# Design review of a nanobody against a GNAT family N-acetyltransferase

The target was a GNAT family N-acetyltransferase from Alteromonadales.

Target sequence: MKTISPSVATYNELRKKVGWGNTSPEQAKTALNNSLFHVIAISNEEVIGMARVIGDGAMFFYIQDLVVDPSFQRKGVGGMLMQKIESYLVKSALPGVTIGLLSAKGKENFYQRYGYNVRDGSLLGLGMCKFIE

Starting nanobody (VHH), numbered sequentially along the chain: QVQLVESGGGMVQPGGSLRLSCAASGFLSENTVMSWVRRAPGKGPEWVSTIIWSIGLISYADSVKGRFTISRDNAKNTLYLQMNSLKPEDTALYYCATYDVDDDDDREHWGQGTQVTVSS

Computed backbone of the complex, before any changes:
Amino acid sequence: MKTISPSVATYNELRKKVGWGNTSPEQAKTALNNSLFHVIAISNEEVIGMARVIGDGAMFFYIQDLVVDPSFQRKGVGGMLMQKIESYLVKSALPGVTIGLLSAKGKENFYQRYGYNVRDGSLLGLGMCKFIE
Amino acid sequence: QVQLVESGGGMVQPGGSLRLSCAASGFLSENTVMSWVRRAPGKGPEWVSTIIWSIGLISYADSVKGRFTISRDNAKNTLYLQMNSLKPEDTALYYCATYDVDDDDDREHWGQGTQVTVSS
């Protein structure tokens, strides 16, 4: 495990492997450079997983791109990535901060184990997103 | 049901070494992840190290990286923590923990812990 950014090429390759959209090298470079925190999982000199935190570093943090190579899924790699993310957030997120994410379908329980709540519209409104095409 | 028993704790001077063991009994799948966690006096749990033996992936907390080594002997169903260059800050009750990964709601299992005291 290393707390460093993946390369642009590795970032795009992992996203492609899990069926997420590809981004231009320039947009990916900007996104990676503007992240607050990075973690990568390396097995036999190959990057097999990544995750990052974005935000303003003070009030709002967002967990993004938690991705595990399909060949290495269901082995605990996602949990190891999340452990490093949570260690960073414990040091960086003071009381009153909001930490957000949008879970992949069917992965809500994974994040709930770390204390993230599903917003169901009963107390707080639902999560919202817009895709720019 | 998994049962976990830690051993190998004790008193040691700063700079000393200890090797902790965690014997696991019961069912462990290839998807079972094993970790060391510690609780210092008056503090909550602090994650120390995790191993995924099947793919050779190991992670350490920054506070122990370079000093501690996690390993697993699957034939003996035993997790180890080799602790070198011990500091007073490493004084804690050390637990072995397991969880099954992924898409499930499996709960963490914990041993009763083994005490490590680093004092001059």

Nothing here was measured; every structure and outcome is a computed prediction.

## Mutant 1: N31W+L57V+Y99D

The N31W+L57V+Y99D mutant was predicted to bind far worse than the starting design, which served as the first reference. In the reference, L57 in CDR2 rested against target M1, V77 and M80, a hydrophobic patch well suited to leucine. N31 in CDR1 only grazed target R74 and K75, as Y99 in CDR3 did target G76 and G79.

The mutant could not be placed reliably on the target, so its contacts were unknown. The shorter valine may have underfilled the patch, but the other mutations could also have contributed.

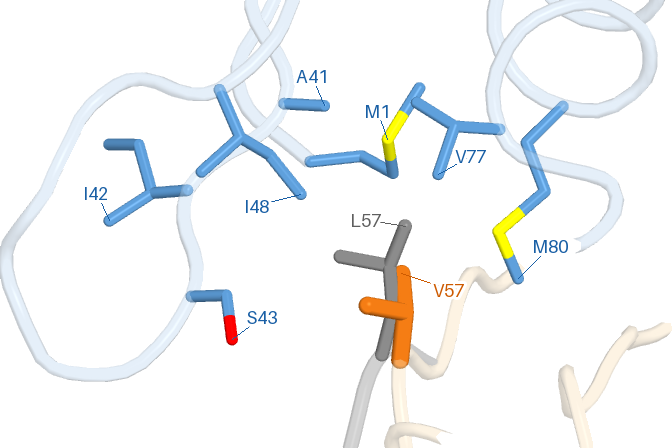
L57V, with the mutant laid onto the reference pose, showing the old side chain in gray, the new one in orange and target residues including M1, V77 and M80 in blue. In every panel, a dashed line is a polar contact in that particular model; only those that persist from model to model count as bonds in the text.

## Mutant 2: S54E

The short version for S54E: likely much worse binding. S54 in CDR2 had made only glancing contact with target K75. A glutamate might have been expected to pair with that lysine, yet no dependable binding mode emerged. The contacts did not explain the loss, though the loop may have needed a small residue here to hold its shape.

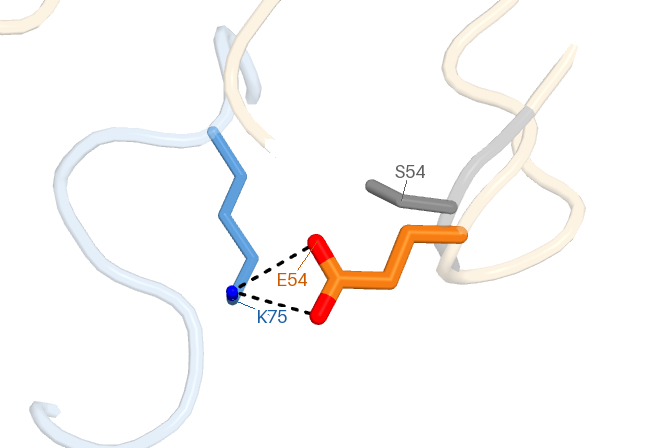
S54E in the binder, beside target K75.

## Mutant 3: L57S

When L57S was introduced into the binder, predicted binding weakened sharply. The leucine had covered target M1, V77 and M80, and with serine the model found no convincing complex. A small polar side chain offers little to methionine and valine, so this single mutation suggested that hydrophobic bulk at binder position 57 helped anchor the interface. The starting design remained the reference.

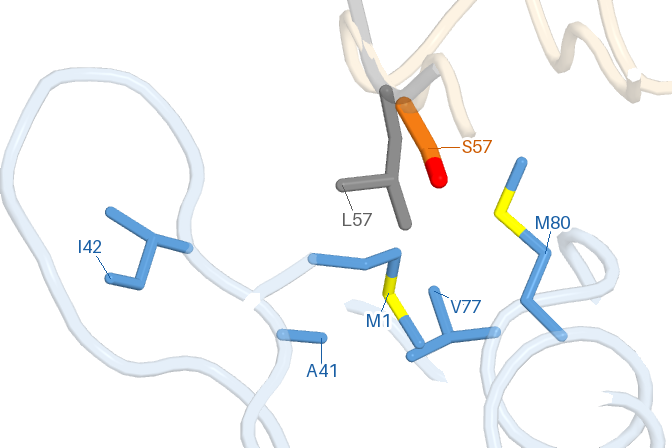
L57S, with the mutant laid onto the reference pose, near target M1, A41, I42, V77 and M80.

## Mutant 4: V101P

As far as predicted binding went, V101P was beneficial. Proline at this CDR3 position lay against the same target loop as valine had, at R74, K75 and G76. Elsewhere, binder D104 gained a salt bridge to target R74, while binder S59 lost its contact with target M80.

Proline restricts the backbone, so it may have held CDR3 in a shape that presented its acidic residues to the arginine. V101P was carried forward in the new reference.

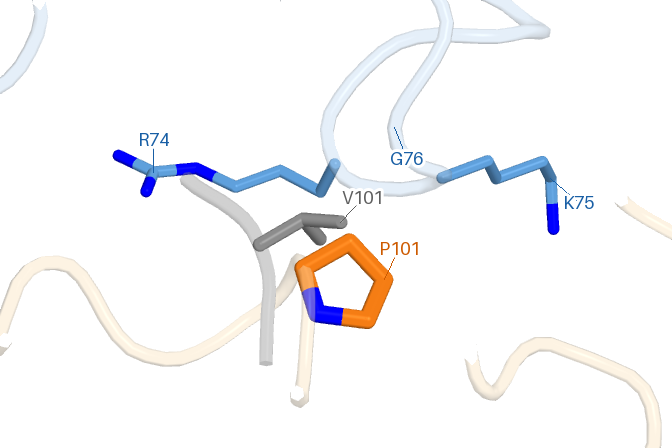
V101P in the binder, against target R74, K75 and G76.

## Mutant 5: I55L

I55L likely left complex formation about unaffected. In CDR2, both residues made a backbone hydrogen bond to target S43 and leaned on target F72. Leucine also reached target K75, and binder framework residue W47 picked up a contact with target K84, without any clear benefit. The two isomers are similar in size and hydrophobicity, which probably let either serve beside the phenylalanine. The reference kept I55.

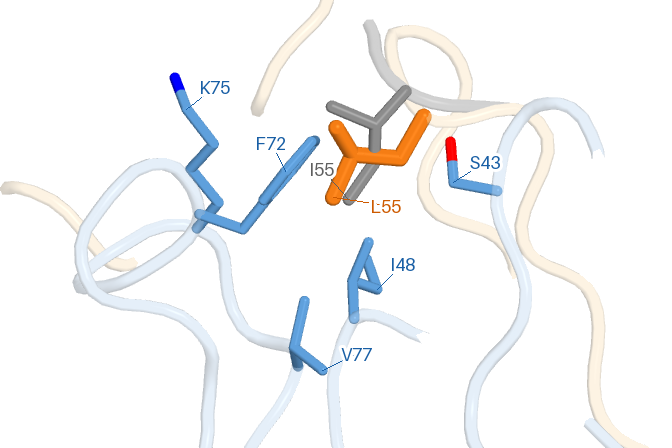
I55L in the binder, among target S43, I48, F72, K75 and V77.

## Mutant 6: S54E

Computed affinity following S54E, now on the V101P background, turned out far lower. Binder S54 had no persistent target contact in this reference, and the mutant again lacked a reliable placement. Since there was little direct contact to lose, the repeat pointed to a problem with accommodating glutamate's size or charge in CDR2.

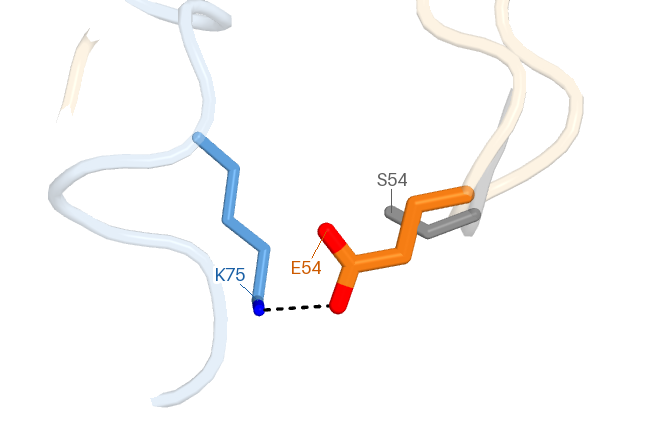
S54E on the V101P background, with target K75.

## Mutant 7: L57V+Y99G+D106E

The L57V+Y99G+D106E mutant was modelled to bind much worse, and it yielded no trustworthy complex. Binder L57 had been seated on target M1, V77 and M80. In CDR3, Y99 had only brushed target G76 and G79, and D106 had just reached target R113.

Shortening L57 was again a plausible cause. However, replacing tyrosine with glycine could also have loosened the base of CDR3, and the effects could not be separated.

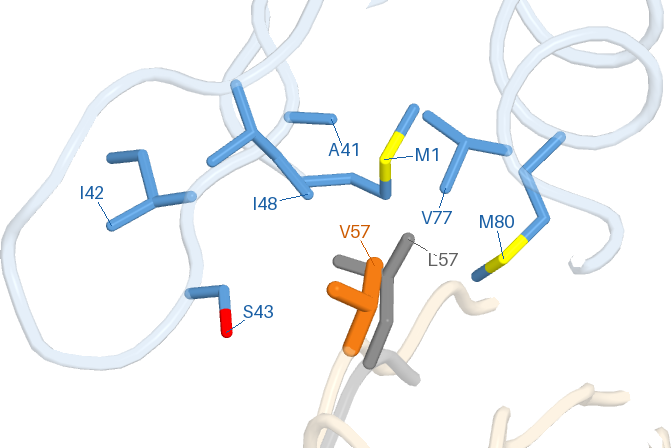
L57V in the binder, facing target residues including M1, A41, V77 and M80.

## Mutant 8: N31D+V33I+I58T

In short, N31D+V33I+I58T likely meant far worse binding. Locally, each mutation looked useful. In CDR1, D31 turned a marginal contact with target K75 into a salt bridge, and I33 pressed on target G76, which valine had only skimmed. In CDR2, T58 formed a main-chain hydrogen bond with the backbone of target M1, where isoleucine had made little contact.

The losses lay elsewhere. Binder T50 gave up its hydrogen bond to target Q83, binder I52 its contact with target V77, and binder D104 its salt bridge to target R74. The new contacts may have come at the price of a poorer overall fit, though no single mutation could be blamed.

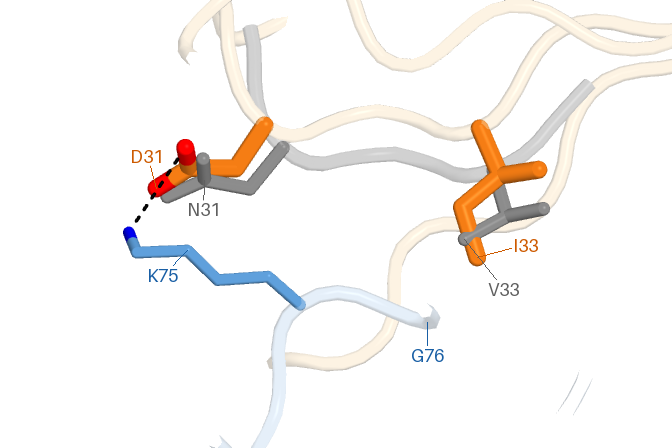
V33I and N31D in the binder, near target K75 and G76.

## Mutant 9: T50I+I52L+L57V

With T50I+I52L+L57V introduced into CDR2, binding was expected to weaken. I50 still touched target M80 and Q83 but, lacking a hydroxyl, lost the hydrogen bond to the glutamine. L52 kept target G76, V77 and M80 and let go of K75. V57 held target M80 but no longer reached M1 or V77.

Binder I55 also lost its backbone hydrogen bond to target S43, while binder S59 regained target M80. All the new side chains were hydrophobic, which suggested that this surface needed the proper shape and reach as well. The V101P design stayed the reference.

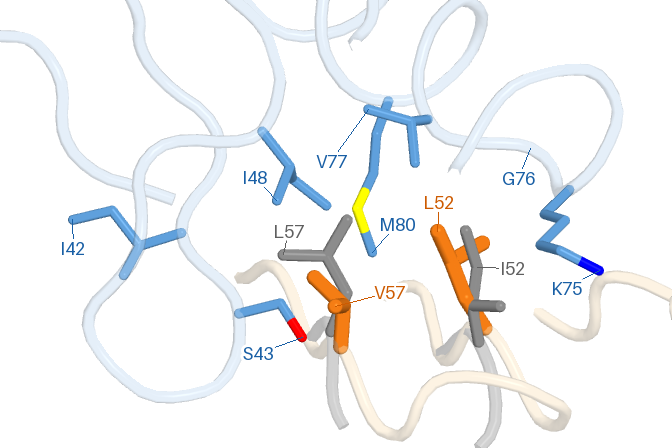
I52L and L57V in the binder, with target residues including K75, G76, V77 and M80.

## Mutant 10: M34T

For predicted binding, M34T was strongly detrimental. M34 in CDR1 had no lasting contact with the target, and the mutant could not be positioned with confidence, so contacts offered no explanation. This residue usually points into a nanobody's core, and a smaller, more polar one may have unsettled the loops in this background.

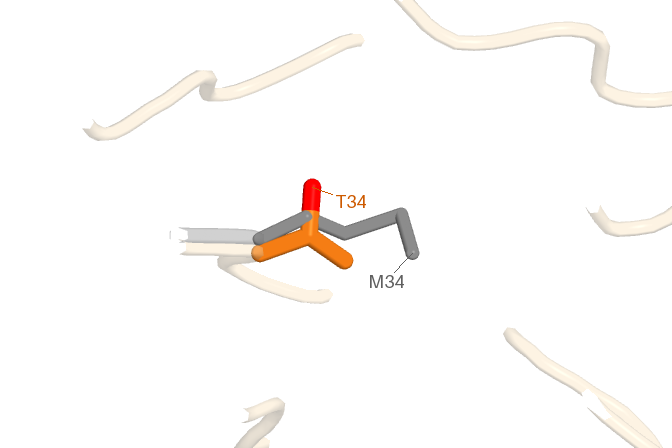
M34T in the binder, with no target residue close enough to draw.

## Mutant 11: L28I+I55L+D106K

L28I+I55L+D106K was predicted to favor complex formation. Position 28 in CDR1 made no steady target contact with either side chain. Binder L55 retained the backbone hydrogen bond to target S43 and the contact with F72, and added target K75. In CDR3, K106 lost the faint contact that aspartate had made with target R113. Binder W47 gained target K84, whereas binder I52 and P101 drew away from target V77 and R74, respectively.

I55L alone had been neutral, so the gain presumably involved the other mutations or the combination; the contacts did not show how. All three were carried forward with V101P as the new reference.

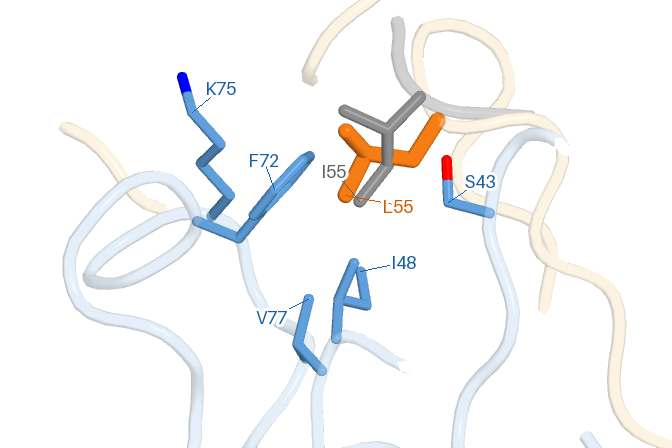
I55L within the triple mutant, with target S43, I48, F72, K75 and V77.

## Mutant 12: E30D+D104E+K106E

Predicted affinity following E30D+D104E+K106E turned out much lower, with no credible bound arrangement. In this reference, E30 in CDR1 and D104 and K106 in CDR3 all lacked stable target contacts, leaving the drop unexplained. Making CDR3 more acidic might have seemed a good match for target R74 and R113, but it did not help in this combination.

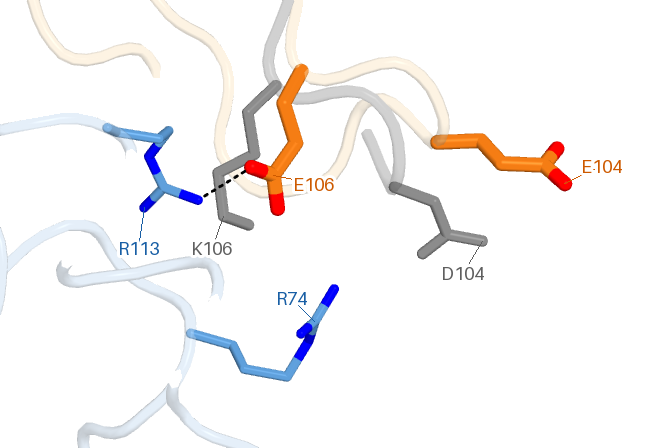
K106E and D104E in the binder, with target R74 and R113.

## Mutant 13: T32Y

The T32Y mutant was computed to bind the target better. Neither threonine nor tyrosine at this CDR1 position engaged the target consistently. The difference appeared in CDR3, where D102 gained a backbone hydrogen bond and a salt bridge to target R74. The larger aromatic side chain may have braced the neighboring loop and so acted indirectly. T32Y joined the reference.

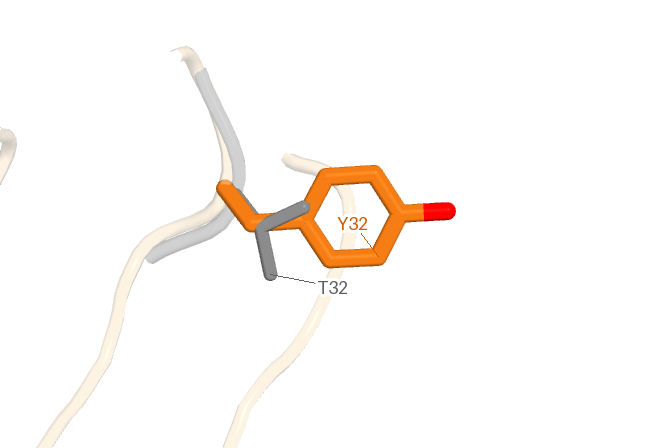
T32Y in the binder, with no target residue near enough to show.

## Mutant 14: L55I+P101V+K106D

The short version for L55I+P101V+K106D, which restored three starting residues: likely far worse binding. Binder I55 stayed against target F72 and K75 but lost the backbone hydrogen bond to target S43. Binder V101 kept target K75 and added packing and a backbone hydrogen bond with target R74. Binder D106 packed and formed a salt bridge with target R113, replacing a lysine that had sat near the like charge of target R74.

Binder I52 and S59 also gained packing. Against this, binder L57 lost target A41, and binder I58 and D102 lost their backbone hydrogen bonds to target M1 and R74. The lost backbone bonds may have reflected a precise fit that mattered more than the additions, although no mutation was isolated. The reference was unchanged.

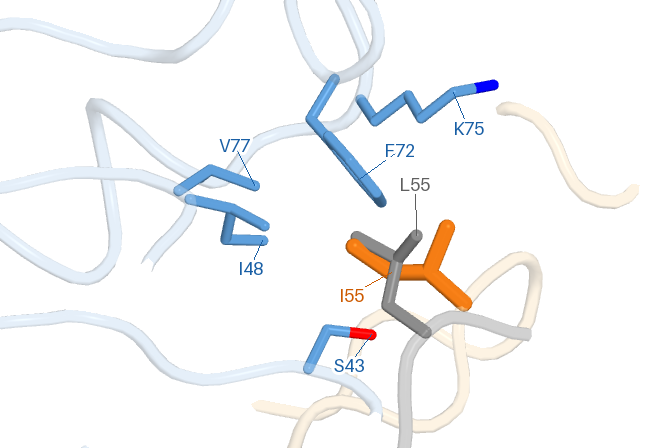
L55I in the binder, among target S43, I48, F72, K75 and V77.

## Mutant 15: M34T

When M34T was introduced into this later reference, predicted binding stayed about the same. Neither side chain made a sustained contact from CDR1 to the target. The contrast with mutant 10 suggested that the intervening mutations had made the binder more tolerant here, for reasons the contacts did not reveal. M34T was not adopted.

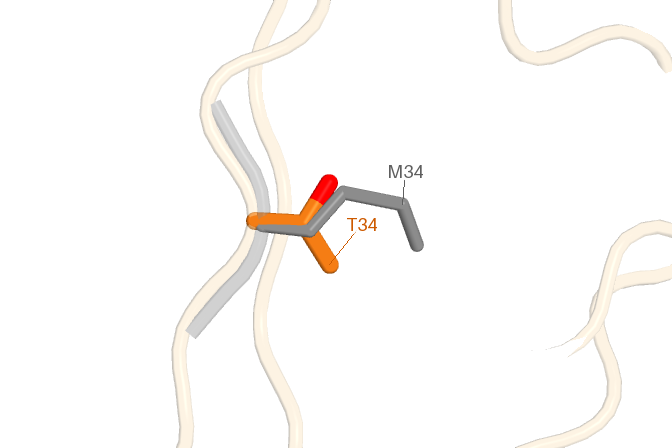
M34T on the later background, with no target residue close enough to draw.

## The final design: L28I+T32Y+I55L+V101P+D106K

The best design was mutant 13. It was predicted to bind far better than the start, and its interface was modelled with confidence.

Final sequence: QVQLVESGGGMVQPGGSLRLSCAASGFISENYVMSWVRRAPGKGPEWVSTIIWSLGLISYADSVKGRFTISRDNAKNTLYLQMNSLKPEDTALYYCATYDPDDDDKREHWGQGTQVTVSS

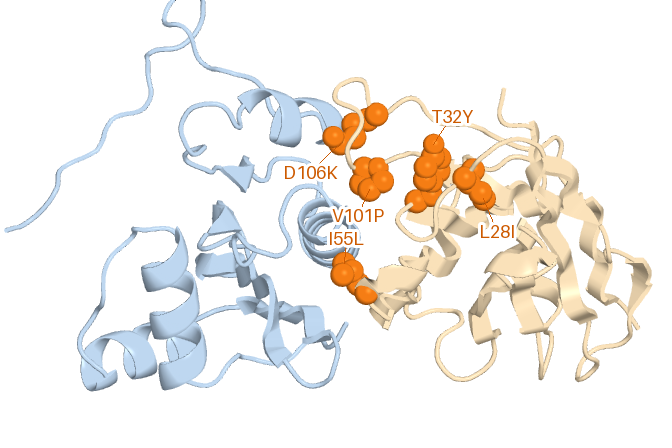
The whole final complex, with the target in pale blue, the binder in pale orange and side chains that differ from the start as orange spheres.

## What the predictions favored

The predictions favored a hydrophobic CDR2 fitted closely to the target. Binder L57 covered target M1, A41, V77 and M80, supported by binder T50 and I52 around M80. At binder position 55, leucine or isoleucine suited target F72. Backbone hydrogen bonds linked binder L55, I58 and Y60 to target S43, M1 and K84, respectively.

Around this patch, well-placed acidic residues met basic ones: binder D62 paired with target K84 and K91, and binder D102 and, less consistently, D104 with target R74. The aromatic binder W47 lay on the target helix at Q83 and K84. Proline at binder position 101 and tyrosine at 32 each helped as single mutations, probably by shaping CDR3.

The predictions argued against glutamate at binder position 54 and serine at 57. Valine at 57 and replacements of binder Y99 appeared only in losing combinations, and binder M34 was safer left alone. Extra salt bridges were not favored when they came with losses among the established hydrogen bonds and hydrophobic contacts.